# Designing an antibody Fv against a SpoVG family protein

An asparagine on a short, glycine-rich loop marks this site on the SpoVG family protein of Melioribacter roseus. Strands and a lysine-rich helix complete the surface. Structures and outcomes here are computed, and no experiment supports them.

Target: MKILRMSKVQSGGKTVAFFDIQTDDGIVIKGFRLVNGANGLFLSAPNEKGKDGKFYETVILPKEMKKELEKKAVDEYNR

Starting Fv: VH: QVQLVQSGAEVKKPGASVKVSCKASGYSSTRAYYHWVRQAPGQGLEWIGKIFVYNDETHFNQKFEDRATLTVDRSTSTVYMELSSLRSEDTAVYYCAKIISAQLVYWGQGTTVTVSS VL: DIQMTQSPSSLSASVGDRVTITCRTSGNIYGNLAWYQQKPGKAPKLLIYNADDLQDAVPSRFSGSGSGTDYTLTISSLQPEDFATYYCQHVSDYGSTFGGGTKVEIK

Computed backbone of the complex, before any changes:
Amino acid sequence: MKILRMSKVQSGGKTVAFFDIQTDDGIVIKGFRLVNGANGLFLSAPNEKGKDGKFYETVILPKEMKKELEKKAVDEYNR
Amino acid sequence: QVQLVQSGAEVKKPGASVKVSCKASGYSSTRAYYHWVRQAPGQGLEWIGKIFVYNDETHFNQKFEDRATLTVDRSTSTVYMELSSLRSEDTAVYYCAKIISAQLVYWGQGTTVTVSS
Amino acid sequence: DIQMTQSPSSLSASVGDRVTITCRTSGNIYGNLAWYQQKPGKAPKLLIYNADDLQDAVPSRFSGSGSGTDYTLTISSLQPEDFATYYCQHVSDYGSTFGGGTKVEIK
Repeated sequence: MKILRMSKVQSGGKTVAFFDIQTDDGIVIKGFRLVNGANGLFLSAPNEKGKDGKFYETVILPKEMKKELEKKAVDEYNR
Repeated sequence: QVQLVQSGAEVKKPGASVKVSCKASGYSSTRAYYHWVRQAPGQGLEWIGKIFVYNDETHFNQKFEDRATLTVDRSTSTVYMELSSLRSEDTAVYYCAKIISAQLVYWGQGTTVTVSS
Repeated sequence: DIQMTQSPSSLSASVGDRVTITCRTSGNIYGNLAWYQQKPGKAPKLLIYNADDLQDAVPSRFSGSGSGTDYTLTISSLQPEDFATYYCQHVSDYGSTFGGGTKVEIK
């Protein structure tokens, strides 16, 4: 799994970057974000707003894959 | 890999000030928090405050608000914690911690500050 | 301000025992909780982040669980190197709080 392209955001908002990924078998998934929270940067998977006004992930990563991707995204952001 | 190296041990008299440094090596981050935590002998961990590298925004434990100051020197990747009006109960090991994410947390080795008459 | 009550304050256990440490918060912290291990003369070591995520290189006998105001650290089979003091921590936008600690001693 690798990060294809990261677009950094220079505003003072919570979202600090957008990025896309490519899986080991070649699937490209767009619309990941890196977000600044109370405990530093965290990964936000692609999501959509539901009819109830809440946001739901449209891409659901296995827990260990999400941890690995988040670490890679934070490393890429700080390069 | 990030390493944090803190300044050496300090012996101070009551009423004095102490300034502890925390130097980071490794990649530079524009979005990191530095936390300061102390531990008196035989006691638990006590949070002092934090500073956000991006904009120097600080927050303190109310207990320390009047006496603690946090600063960042970005050119040397060094954070400073100054505690004024020292008392004997300020005798503790003082730690810095760099927070890049919930997982990427790095601690300094600690700095012993002894306050005695 | 979030208050954190950690229990027990100390416990005695034997190698191989299952150990459970709890952290109770005065308000919902939404899983924003870390568990640390500390040995004498050393900086705290992160074991668990986000309530239940195991840090790299930490043995799988450590696990975290809980939600809302109630959180638990479990050591499934205590090892000699696990005799230490354990702390929970919450971090918010405005500050942080540590639990009072739990000293795990040899029985």

HC and LC mark the binder's heavy and light chains, each numbered sequentially. Each round is compared with the working design, the best so far.

## Round 1: HC Y33P

HC Y33, in CDR-H1, hydrogen-bonds to target N36 and the G37 backbone and rests against G40. With proline there, predicted binding is far weaker.

The model finds no reliable complex. Proline lacks tyrosine's reach and hydroxyl, and may also distort the backbone.

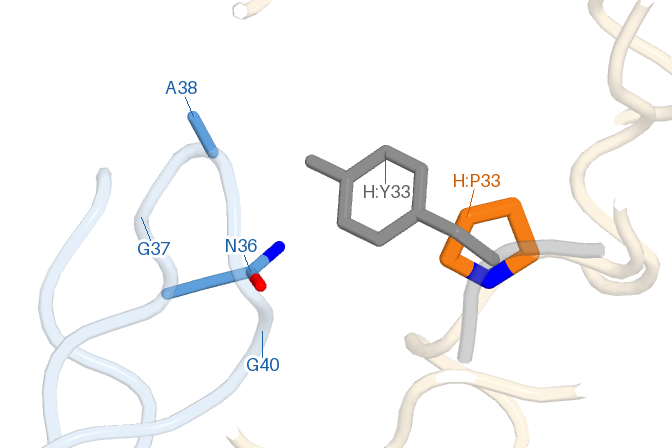
HC Y33P (old side chain gray, new orange) beside target N36, G37 and G40 (blue). In every panel, a dashed line is a polar contact in that particular model; the discussion ignores those that don't recur across predictions.

## Round 2: HC T30I + I100S + S101K, LC D53A

HC T30 grazes target Y77. In CDR-H3, HC I100 pairs backbones with target L41, while HC S101 brushes target N39, G40, L41 and V74. LC D53 forms a salt bridge with target K63 and lies against K67. Predicted affinity falls sharply.

No dependable pose emerges. Lysine may crowd HC 101, but no edit is isolated.

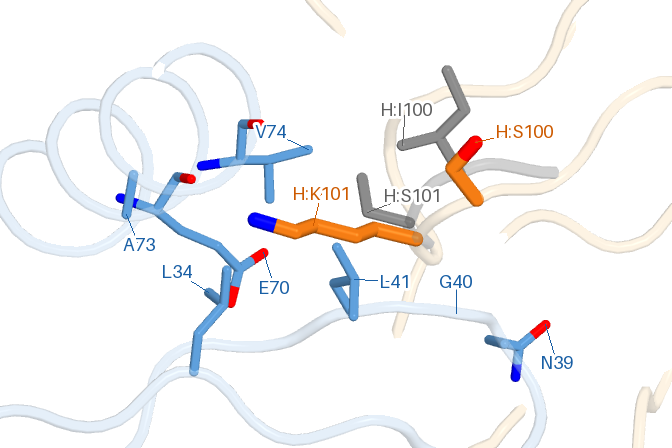
HC I100S + S101K, overlaid on the earlier pose, near target N39, L41 and V74.

## Round 3: LC N32D + D53N

LC N32, in CDR-L1, has no consistent contact, and LC D53, in CDR-L2, pairs with target K63. The variant is a better predicted binder and becomes the working design.

LC D32 grazes target N39, LC N53 lies against target K63 and K67 without the salt bridge, and HC R31 gains contact with target L41. That salt bridge appears dispensable, though neither edit can take sole credit.

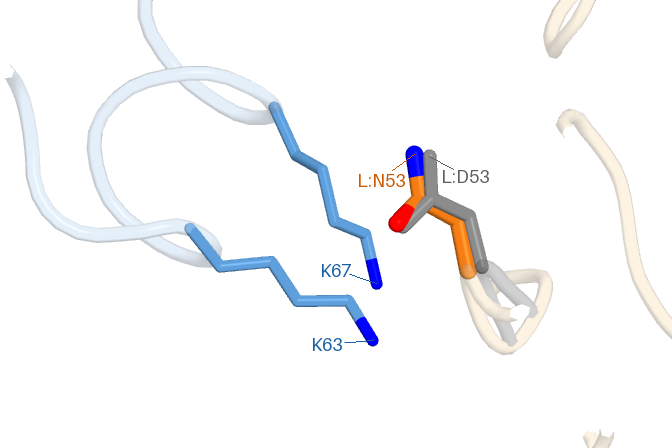
LC D53N with target K63 and K67.

## Round 4: HC S29A

HC S29, in CDR-H1, hydrogen-bonds to target N78. Predicted binding is essentially unchanged with alanine, and serine stays.

Alanine only skims N78, so the bond seems to be worth little, perhaps because water serves as well.

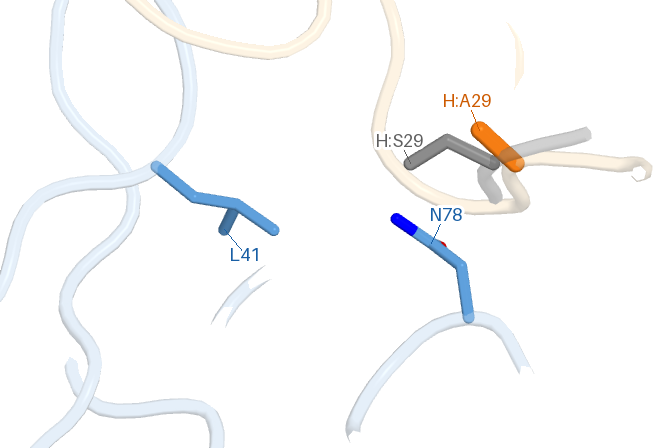
HC S29A with target L41 and N78.

## Round 5: HC S29G + L104I

HC S29 bonds to target N78, and HC L104, in CDR-H3, sits against target V74. The variant ranks lower.

Glycine hardly reaches N78, isoleucine still meets V74, and HC R31 loses target L41. Since alanine tolerates losing the N78 bond, glycine's flexibility or isoleucine's branching is a likelier cause.

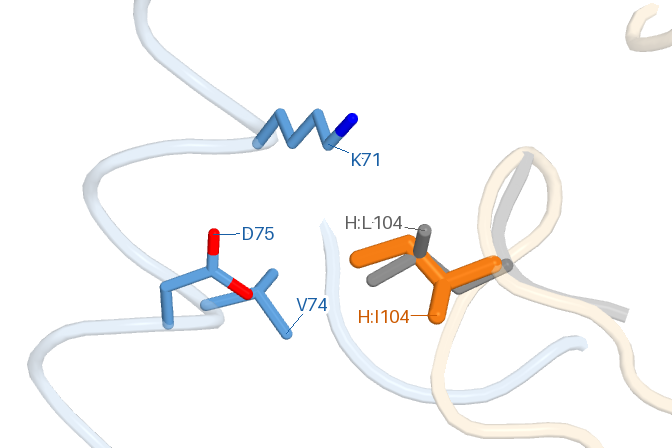
HC L104I with target K71, V74 and D75.

## Round 6: HC S101F

HC S101 lightly touches target N39, G40, L41 and V74. Phenylalanine makes this a much poorer predicted binder.

The complex cannot be placed with confidence. Serine's light contacts probably conceal a tight space, too small for a ring.

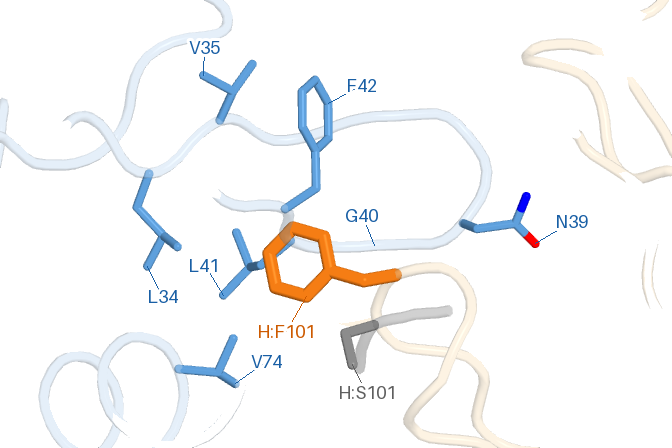
HC S101F, overlaid on the earlier pose, among target N39, G40, L41 and V74.

## Round 7: HC Y27F + F52G + S101D + A102S

In the working design, HC Y27 lies against target D75 and N78, hydrogen-bonding to both and to the V74 backbone. HC F52 leans on target N36, HC S101 occupies its tight space, and HC A102 pairs backbones with target N39. Predicted binding is far weaker.

There is no trustworthy pose. The lost hydroxyl, the lost ring and a crowded charge could each contribute.

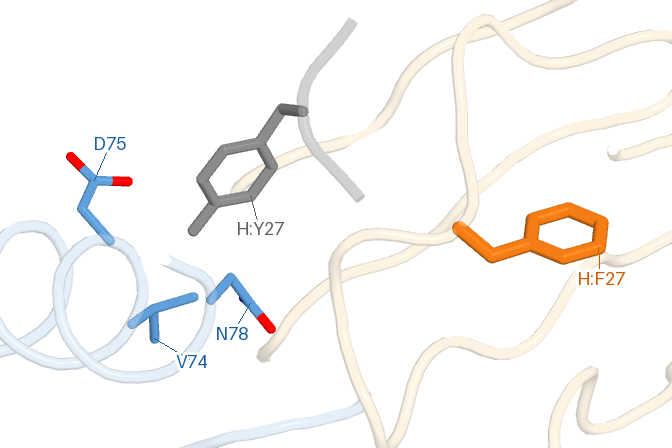
HC Y27F, overlaid on the earlier pose, with target V74, D75 and N78.

## Round 8: HC Y27L + F52Y, LC L54I + V91L

HC Y27 holds the target helix, and HC F52 meets target N36. The LC L54 backbone bonds to target K67, and LC V91 rests on target A38 and N39. Predicted affinity falls.

HC L27 loses steady contact, LC L91 only skims its partners, and HC Y33 loses its bond to target G37. LC I54 keeps the backbone bond, while HC Y52 and HC Y54 gain bonds to target N36 and the Q10 backbone, respectively. The losses apparently outweigh these gains.

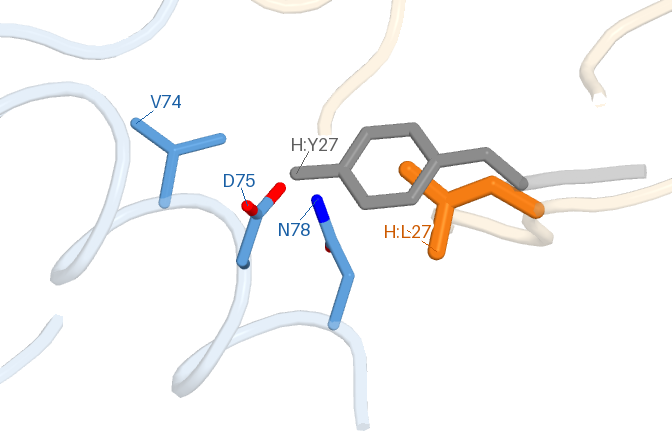
HC Y27L with target V74, D75 and N78.

## Round 9: HC I99Y, LC V91E

HC I99 and LC V91 both contact target N39, and the valine also meets A38. The pair ranks far lower.

No convincing complex forms. Added bulk or a partly buried charge may disturb the fit around the target loop.

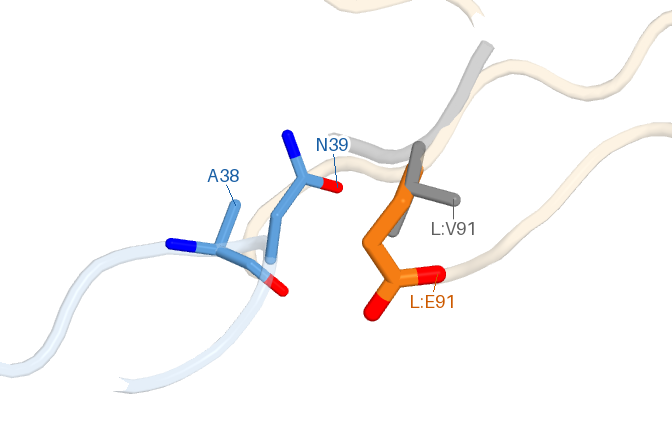
LC V91E with target A38 and N39.

## Round 10: HC S29N

The HC S29 hydroxyl bonds to target N78. With asparagine, predicted binding is weaker.

The new residue keeps that bond and adds packing against N78, so the contacts do not explain the decline.

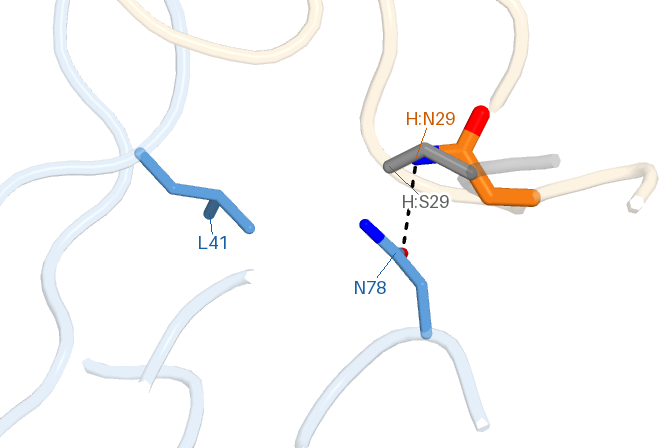
HC S29N with target L41 and N78.

## Round 11: HC Y27N + I99Q

HC Y27 bonds to target V74, D75 and N78, and HC I99 sits against target N39. Predicted affinity drops steeply.

The pose becomes uncertain. Asparagine is probably too short to replace tyrosine, and glutamine may fit the loop less snugly.

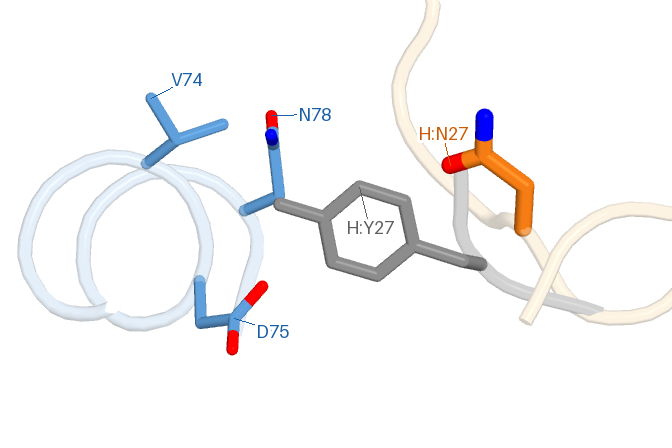
HC Y27N, overlaid on the earlier pose, with target V74, D75 and N78.

## Round 12: HC S28P + I99V, LC V91T + Y94N

HC S28 grazes target N78, HC I99 and LC V91 flank target N39, and LC Y94 has no lasting contact. Predicted binding is stronger, and all these edits enter the working design.

Each new residue behaves much like its predecessor, while HC S29 loses its bond to target N78. Contacts leave the gain unexplained. Proline may stiffen CDR-H1, or compact side chains may suit the target loop.

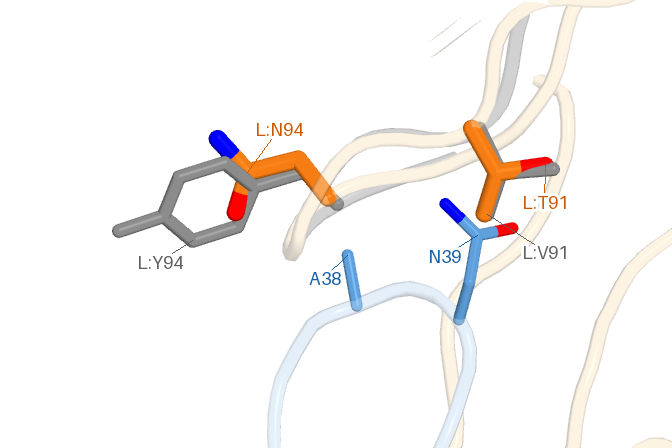
LC V91T + Y94N with target A38 and N39.

## Round 13: LC N53I + D93G

LC N53 rests on target K63, and LC D93, in CDR-L3, now forms a salt bridge with target K14. The result is a far poorer predicted binder.

LC I53 only brushes target K63 and K67, LC G93 grazes target A38 with the salt bridge gone, and LC Y49 loses target K67. Either weakened lysine patch could be responsible.

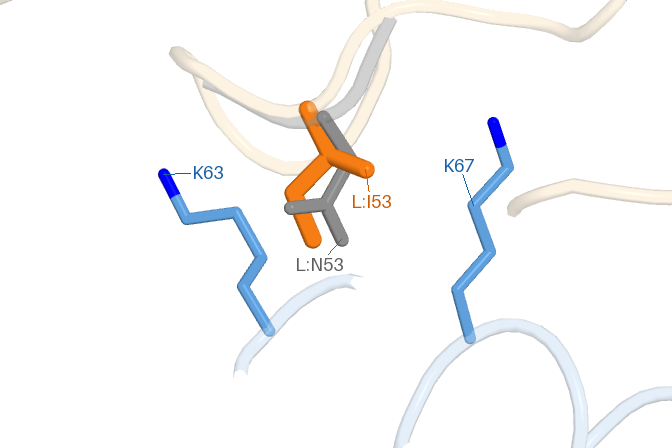
LC N53I with target K63 and K67.

## Round 14: HC V99Y, LC N53Q

HC V99 contacts target N39, and LC N53 contacts target K63. This variant ranks far lower.

Tyrosine still meets N39, and LC T91 gains a hydrogen bond to it. However, glutamine scarcely touches K63, and LC D52 loses its backbone bond to that lysine. Either larger side chain might shift the fit.

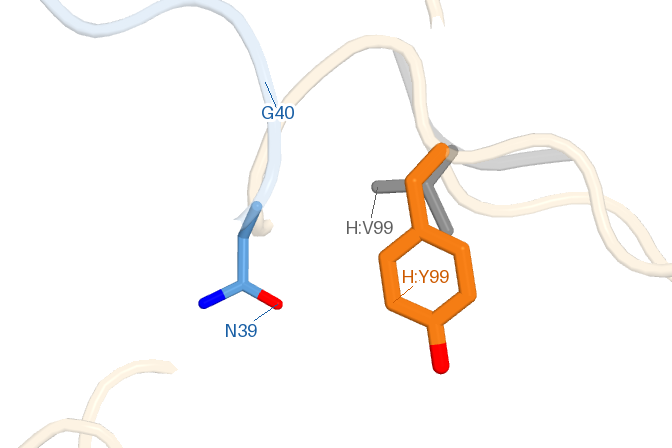
HC V99Y with target N39 and G40.

## Round 15: HC L104Q

HC L104 makes a nonpolar contact with target V74. With glutamine, predicted affinity rises, and the edit joins the working design.

HC Q104 hydrogen-bonds to target D75, and neighbouring HC Q103 gains bonds to target E70 and the K67 backbone. LC D56 loses its salt bridge to target K71. An amide probably suits this largely charged helix face better than leucine does.

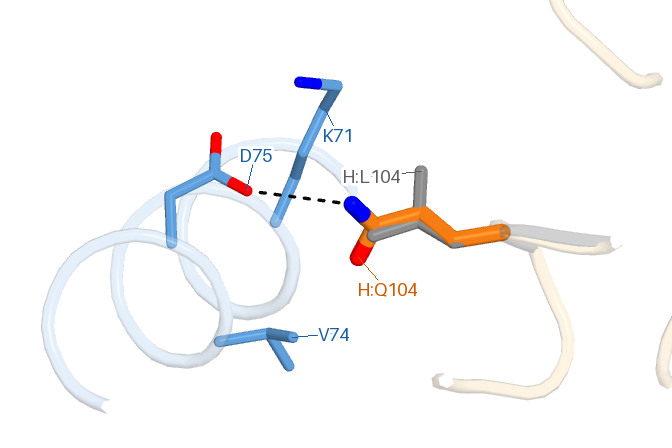
HC L104Q with target K71, V74 and D75.

## Round 16: LC N53K

LC N53 lies against target K63 and K67. Predicted binding is much weaker with lysine.

LC K53 makes no stable contact, and HC Q103 loses its bonds to target K67 and E70. Repulsion from the target's lysines likely loosens the hold on the helix.

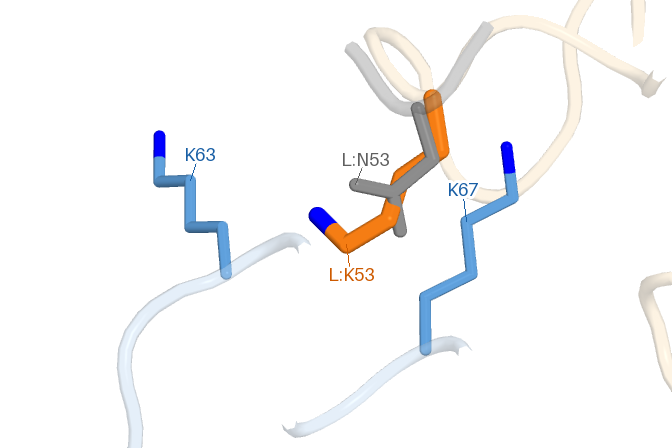
LC N53K with target K63 and K67.

## Round 17: HC S29T + A102L

HC S29 now only grazes target N78, and HC A102 pairs backbones with target N39. Predicted affinity falls a long way.

Yet contacts grow. Threonine meets N78, and leucine keeps the backbone bond while pressing on target N39 and F42. HC S101 settles against target L41 and V74, and LC D56 regains target K71. These contacts do not account for the fall, though crowding is possible.

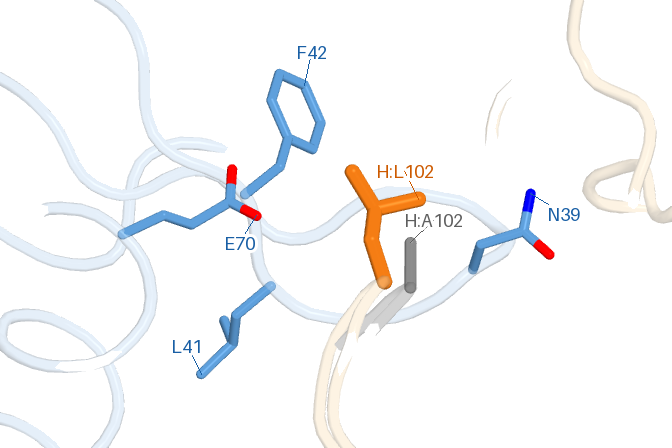
HC A102L with target N39, L41, F42 and E70.

## The resulting design

The best design comes from round 15 and carries HC S28P + I99V + L104Q and LC N32D + D53N + V91T + Y94N. It is a far better predicted binder than the start, with a confidently modelled interface.

Final Fv: VH: QVQLVQSGAEVKKPGASVKVSCKASGYPSTRAYYHWVRQAPGQGLEWIGKIFVYNDETHFNQKFEDRATLTVDRSTSTVYMELSSLRSEDTAVYYCAKVISAQQVYWGQGTTVTVSS VL: DIQMTQSPSSLSASVGDRVTITCRTSGNIYGDLAWYQQKPGKAPKLLIYNADNLQDAVPSRFSGSGSGTDYTLTISSLQPEDFATYYCQHTSDNGSTFGGGTKVEIK

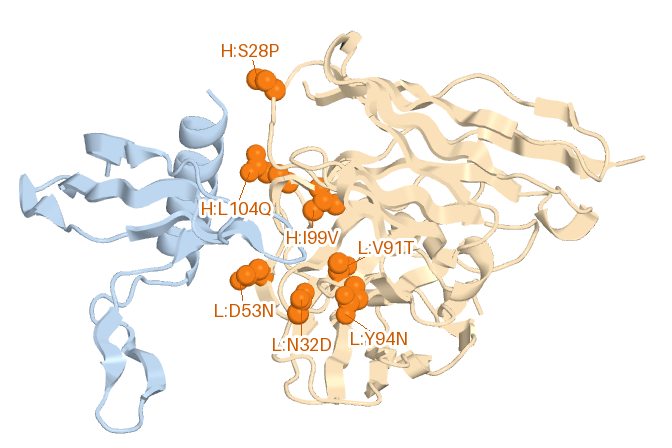
The final complex, with target pale blue, binder pale orange and changed side chains as orange spheres.

## What the target wants

Around the target's N39 loop, the predictions favor backbone pairing by HC I100 and A102, a small serine at HC 101, and compact side chains at HC 99 and LC 91. They favor tyrosine at HC 33, reaching target N36 and G37. In the final model, LC D32 also hydrogen-bonds to target N39.

Along the helix, they favor polar partners: HC Y27 and Q104 for target D75, HC Q103 for target E70, and LC D52 and N53 beside target K63. Elsewhere, LC D93 pairs with target K14. Support for HC Y27 and LC D93 comes from combined edits, and LC D52 is never varied.

The clearest things to avoid are proline at HC 33, a ring at HC 101 and positive charge at LC 53. HC 29 accepts serine or alanine, but fares worse with asparagine despite the added contact.